# Substitutions in a minibinder against a PaaI family thioesterase

The target was a PaaI family thioesterase from Pseudomonadota, possibly a single domain of the protein.

Target sequence: MMVTHAPYAVALGMKYVSSSADGRGSILLPWRADIVGIDGSDILSPGAVTALIDHACGLAIMAGFGLTANPATLDLRIDHMRPAKPRMDVTCSAHCYKATRTIAFLRAEAWDTSSDDPIATAQAAFILNRREG

Starting binder sequence: HLFEYFIKDFLDALKKFLKFMEKFDGGSEKARVTIEPLKNDDGEPRFRVDFRFLKNPYFLLFFLFFFIRRRRS

This is the structural model for those sequences.
Amino acid sequence: MMVTHAPYAVALGMKYVSSSADGRGSILLPWRADIVGIDGSDILSPGAVTALIDHACGLAIMAGFGLTANPATLDLRIDHMRPAKPRMDVTCSAHCYKATRTIAFLRAEAWDTSSDDPIATAQAAFILNRREG
Amino acid sequence: HLFEYFIKDFLDALKKFLKFMEKFDGGSEKARVTIEPLKNDDGEPRFRVDFRFLKNPYFLLFFLFFFIRRRRS
């Protein structure tokens, strides 16, 4: 089981869902009132969804290359297509589909109800700051 | 309507944060962030955020923590 205890992931309440050695990772962001974007809307902030996507990408890289990959975000482009529904958890799955020695490339999507109806999709590039080995 | 409010609030927070970071980080060629308002095929609003050159590993952490915690009650 891969544990996501980076400080911002802990502060936002992110929960590990799954990962695989082919460079995939999934993380759940449980709904919480203190990460709602607008009081009374009960809708998770786009900022919280952004953090979820960034973290899921990091998980996917570590799942594929191990913890020594030490990934750091270089580019992150997110299409926010609609708000999450009120009081809904959001899940993000990311896939590292290509890597060079120094850069990993990812796709991700986030959804509230079903991966067939995402609320956001993303493309990213991460620098691989490989520790020796 | 509600989604457009989120976009405006996100942009305002980003502008303030970038000015804050510029004063602390010396203002050199760091991250570039753009937000592009767009529409879906049905005319509903969406937006695209592009974070580029995020070589500081804590940039997104600090921005997102800043943005979420500064929200008015």

The site comprised an exposed strand and nearby helices and loops. The 73-residue binder paired its second strand with target residues 74–80 and laid two helices alongside. All complexes were modeled, and every binding outcome was a prediction rather than a measurement.

## R46I

Candidate R46I was annotated as affinity-enhancing in the prediction, relative to the start. On the binder's second strand, arginine had formed a salt bridge with target D79 and touched M81. Isoleucine lay against both, suggesting that a close fit mattered more here than the charge pair. It became the current lead.

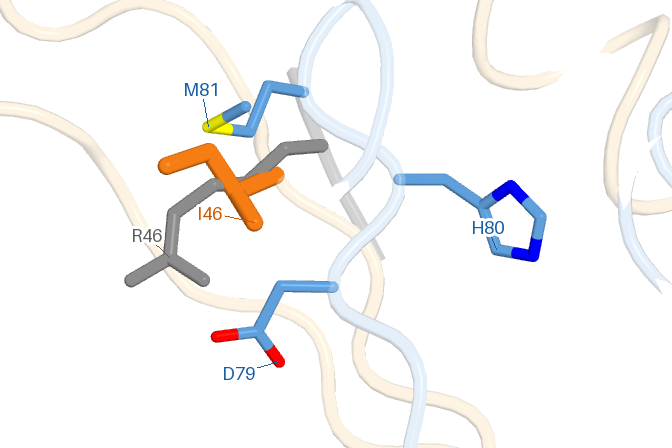
R46I beside target D79, H80 and M81, with the old side chain gray, the new one orange and target residues blue. Here and below, any dashes link polar atoms that lie close in one sampled model; the text follows the consensus of the predictions, so the two can differ.

## F6W and K55A

For F6W with K55A, the predicted call was worse than the current lead. In the first helix, tryptophan kept target P46 but traded G37, I38, S41 and I43 for H80, R82 and P83, while binder F3 lost H80. The larger ring may have crowded its neighbor. In the loop, A55 kept the backbone hydrogen bond to target T73 but lost contact with L74. Neither effect was isolated.

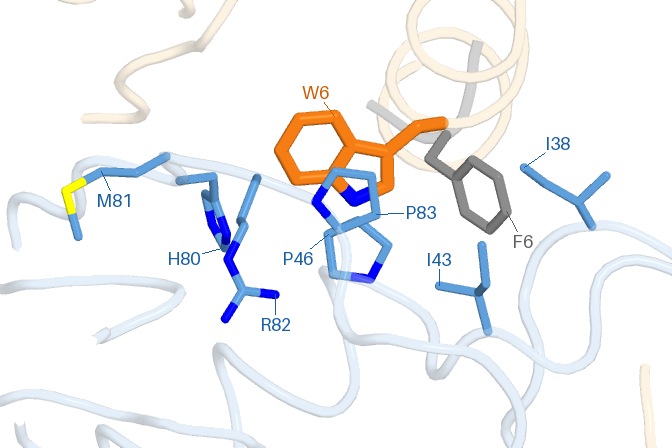
F6W with target I38, I43, P46 and H80–P83.

## F47Y

Due to F47Y, the modeled interaction was undermined. Both residues made the same strand-pairing hydrogen bond with target H80, so the added hydroxyl brought no new contact. Binder K55, F63 and F67 each lost one, but the local contacts did not explain why.

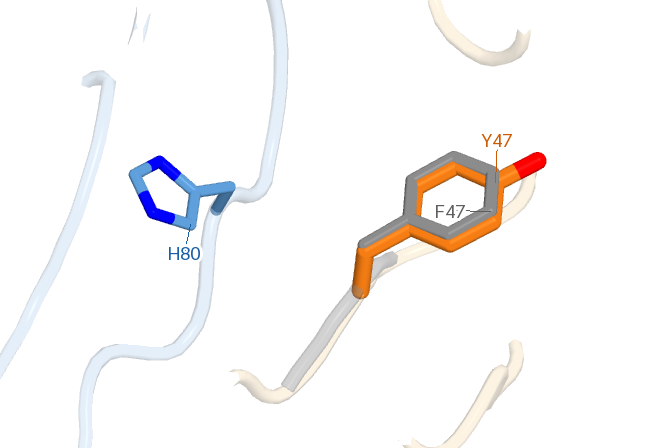
F47Y beside target H80.

## F3Q and L64M

With F3Q and L64M, the binder was expected to bind worse. F3, in the first helix, had covered target H80 through P83, whereas polar glutamine made no lasting contact. In the second helix, M64 kept target L12, A48 and A51 and exchanged I35 for G47. Losing the ring seemed the likelier cause, although the two were tested together.

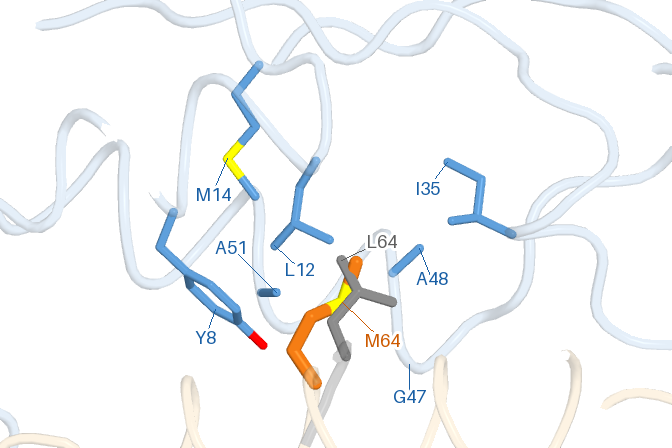
L64M among target Y8, L12, I35, G47, A48 and A51.

## Y58G and L60Y

Y58G with L60Y was flagged for a possible affinity loss. Glycine removed a hydrogen bond from the binder's loop to target T4. In the second helix, Y60 left target T50, A51 and D54, where leucine had sat, for H5 and Y8, hydrogen-bonding to H5. The binder shifted and lost backbone bonds to target T73 and L74. Either substitution could have been responsible.

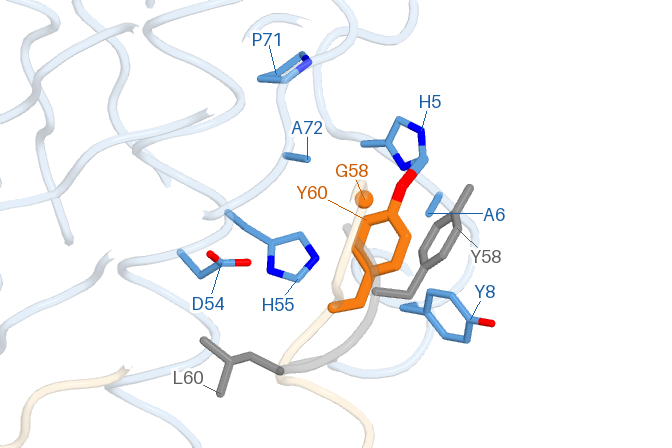
L60Y and Y58G near target H5, Y8, D54 and H55.

## F65K

The prediction annotated F65K as affinity-lowering. The phenylalanine in the second helix had rested against target Y8 and L12, and lysine found no stable partner. A flexible, charged side chain probably suited this hydrophobic patch poorly.

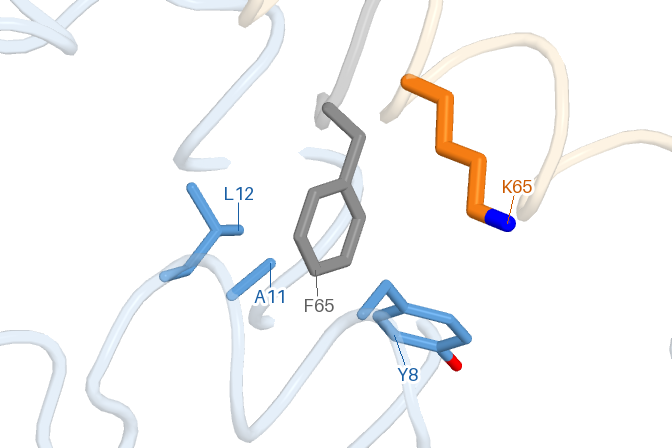
F65K near target Y8, A11 and L12.

## I46L

The computed call on I46L was worse. Leucine still touched target M81 but no longer D79, and binder K55 lost its backbone bond to target T73. Isoleucine branches closer to the backbone, which generally suits strands and may have helped it span both residues.

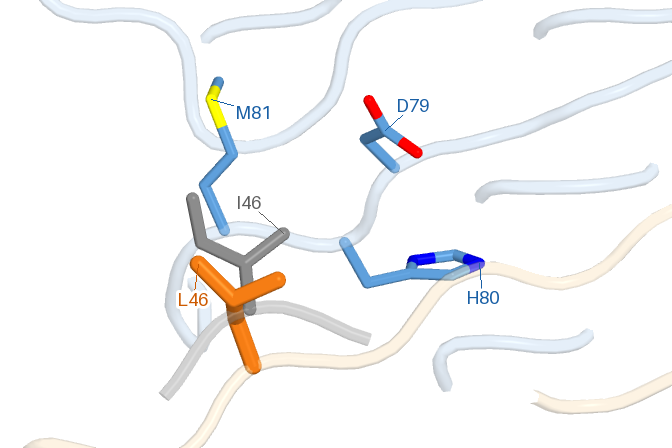
I46L beside target D79, H80 and M81.

## L60F

L60F was predicted to reinforce the interaction. Phenylalanine kept leucine's contacts with target T50, A51 and D54 and also reached L76, although binder L64 lost target A51. The larger ring plausibly filled more of the space between the target's helix and strand. This candidate became the current lead, retaining R46I.

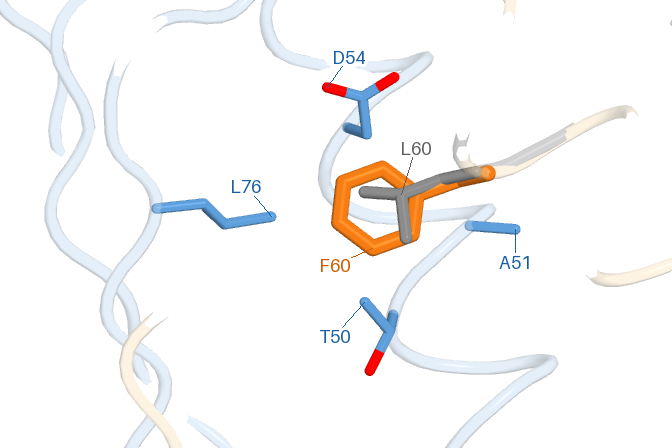
L60F among target T50, A51, D54 and L76.

## I68Y and R71I

If I68Y and R71I were made, the binder was expected to bind far worse. At the end of the second helix, I68 had contacted target D34 and I35, while tyrosine only grazed V36 and S45. In the following loop, isoleucine could replace neither arginine's salt bridge with target D39 nor its hydrogen bonds to the V36 and G37 backbone. The binder shifted and lost bonds to target L74 and D75, suggesting that one or both original residues had anchored it.

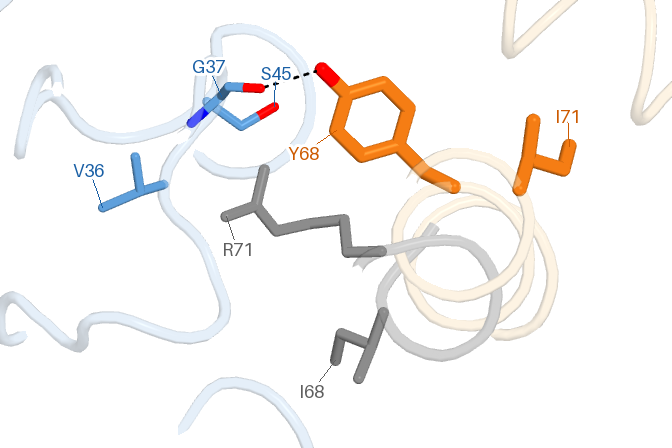
I68Y and R71I near target V36, G37 and S45, with the old binder superimposed on the new pose.

## F3Y

F3Y drew a flag for a possible large affinity loss. Despite differing by only a hydroxyl, tyrosine held none of the contacts with target H80 through P83, and binder F6 and I7 also lost contacts. The site may have had no room or partner for that polar group.

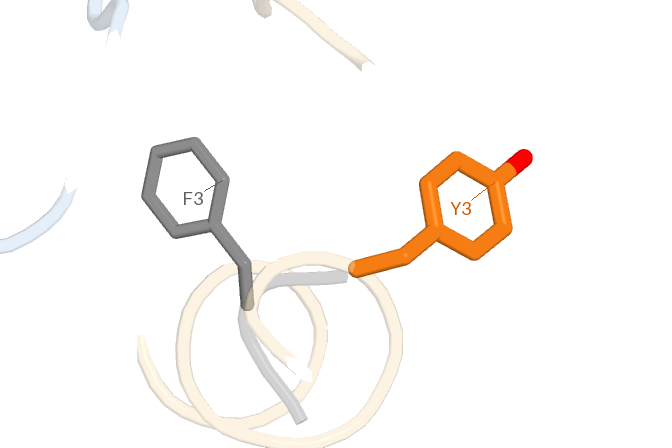
F3Y with the old binder superimposed on the new pose and no target residue close enough to draw.

## I46T

Candidate I46T was annotated as lowering predicted affinity. Like leucine, threonine kept target M81 and lost D79. Because threonine is also beta-branched, branching alone seemed insufficient, and isoleucine's nonpolar bulk probably mattered too.

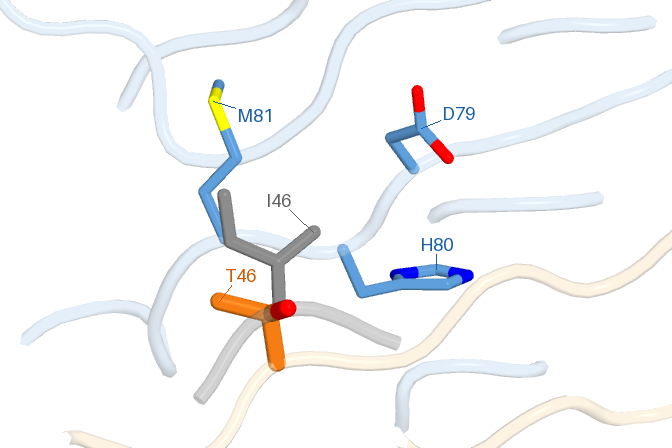
I46T beside target D79, H80 and M81.

## F3I

For F3I, the modeled call was far worse. Isoleucine only brushed target P83, leaving the rest of phenylalanine's patch. Together with the glutamine and tyrosine results, this suggested a need for a flat, wholly nonpolar ring rather than hydrophobicity alone.

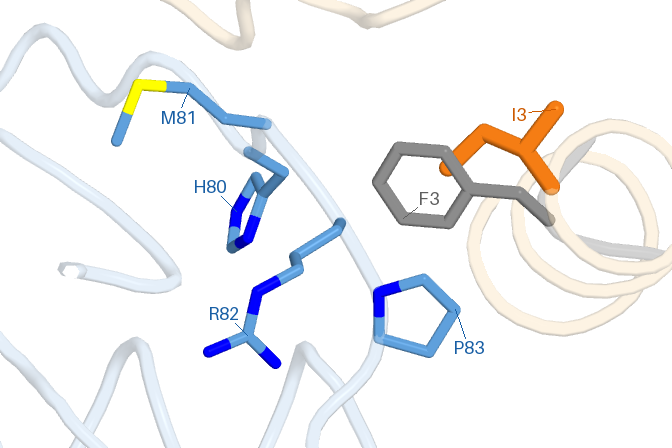
F3I beside target H80, M81, R82 and P83.

## F10G

Due to F10G, the predicted interaction was severely undermined. F10, in the first helix, had covered target P46 and G47, and without it the binder could not be placed with confidence. Glycine removed that surface and may also have destabilized the helix.

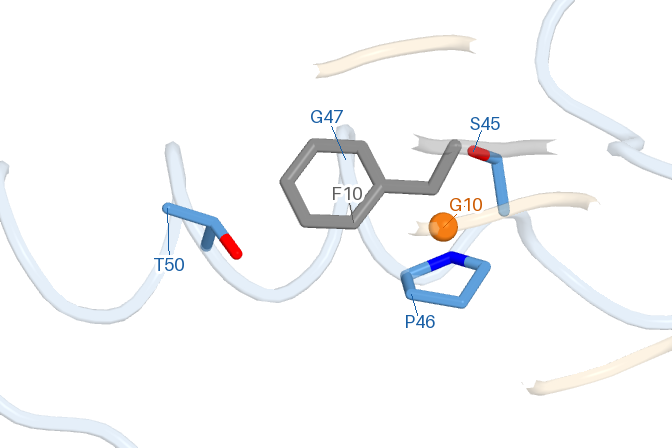
F10G near target S45, P46, G47 and T50.

## V49E

With V49E, binding was expected to be far worse. Valine, on the pairing strand, had touched target H80. Glutamate kept the backbone bond to target I78 and added hydrogen bonds to T50 and H80, but bonds to L74 and D75 disappeared farther along the strand. The cost of burying a charge probably outweighed the new interactions.

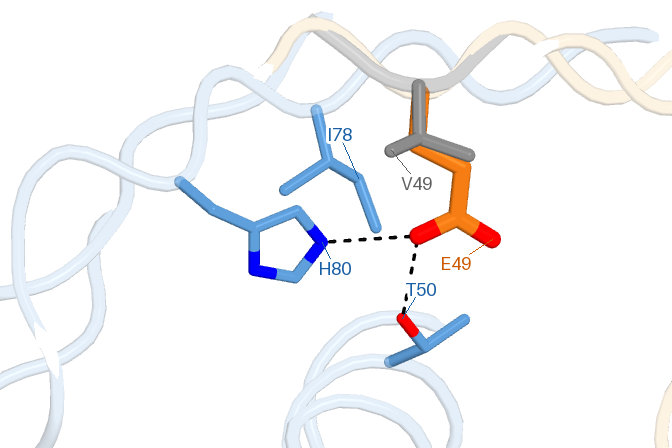
V49E among target T50, I78 and H80.

## L61D and R70F

L61D with R70F was flagged for a possible affinity gain. In the second helix, aspartate kept leucine's contact with target Y8, added L12 and hydrogen-bonded to H55. Loop position 70 had no persistent target contact with either side chain. The new bond offered a plausible explanation, but neither substitution was tested alone. Both joined the current lead.

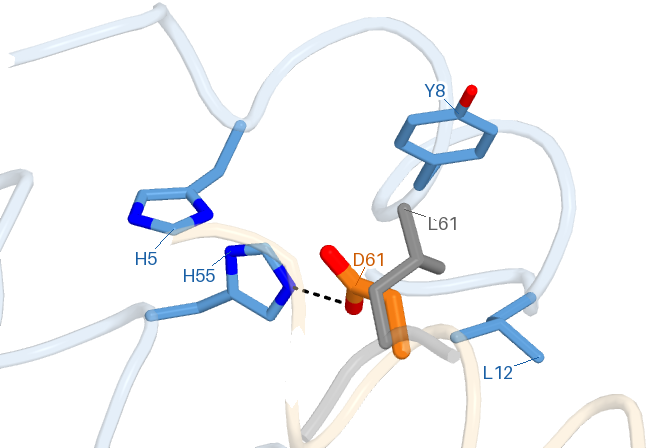
L61D among target H5, Y8, L12 and H55.

## F47Y and F67W

F47Y with F67W was annotated as affinity-lowering in the model. Y47 again kept the backbone bond to target H80. In the second helix, W67 kept target S45 but exchanged the hydrophobic I35 and V36 for G37. Since F47Y alone had fared worse on an earlier lead, tryptophan's share remained uncertain.

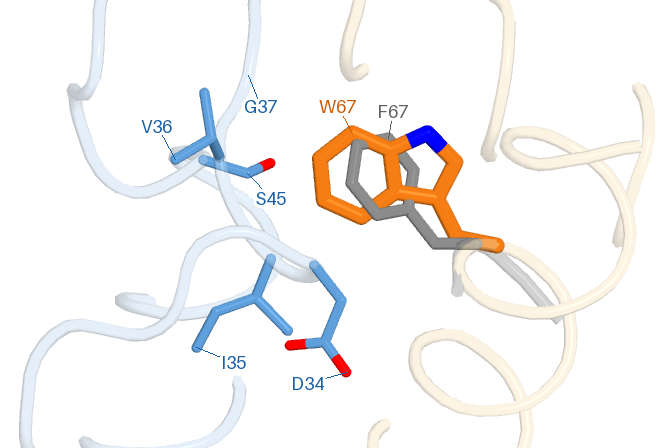
F67W near target D34–G37 and S45.

## Final design

The best design carried R46I, L60F, L61D and R70F. It was predicted to bind far better than the start, with a confidently modeled interface.

Final sequence: HLFEYFIKDFLDALKKFLKFMEKFDGGSEKARVTIEPLKNDDGEPIFRVDFRFLKNPYFFDFFLFFFIRFRRS

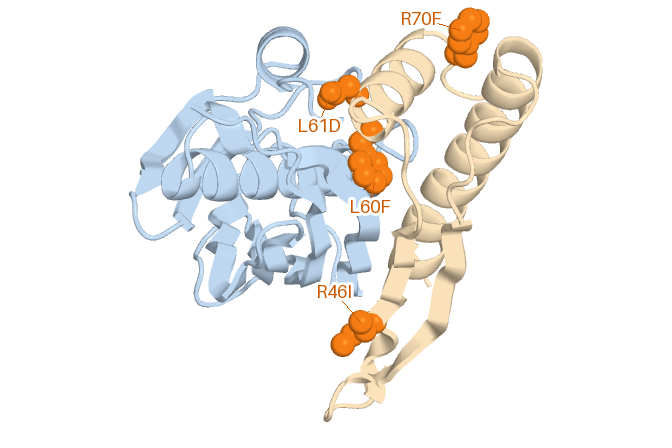
The final complex, with the target pale blue, the binder pale orange and side chains that differ from the start as orange spheres.

## What the predictions favored

The predictions favored backbone pairing with target L74, L76, I78 and H80, flanked by closely fitting nonpolar side chains. On the binder's strand, these were isoleucine at 46 across target D79 and M81, phenylalanine at 47 and uncharged valine at 49. In its helices, phenylalanine suited position 3 against target H80–P83, 10 against P46 and G47, 60 against T50, A51, D54 and L76, and 65 against Y8 and L12.

Support for binder F6, I68, the polar D61 by target H55 and the charged R71 by target D39 came from paired substitutions and was less certain. The predictions disfavored charges at 49 and 65, hydroxyls on the rings at 3 and 47, isoleucine at 3, glycine at 10, and leucine or threonine at 46. Candidates that lost backbone bonds to target T73–D75 fared worse even when they gained hydrogen bonds elsewhere.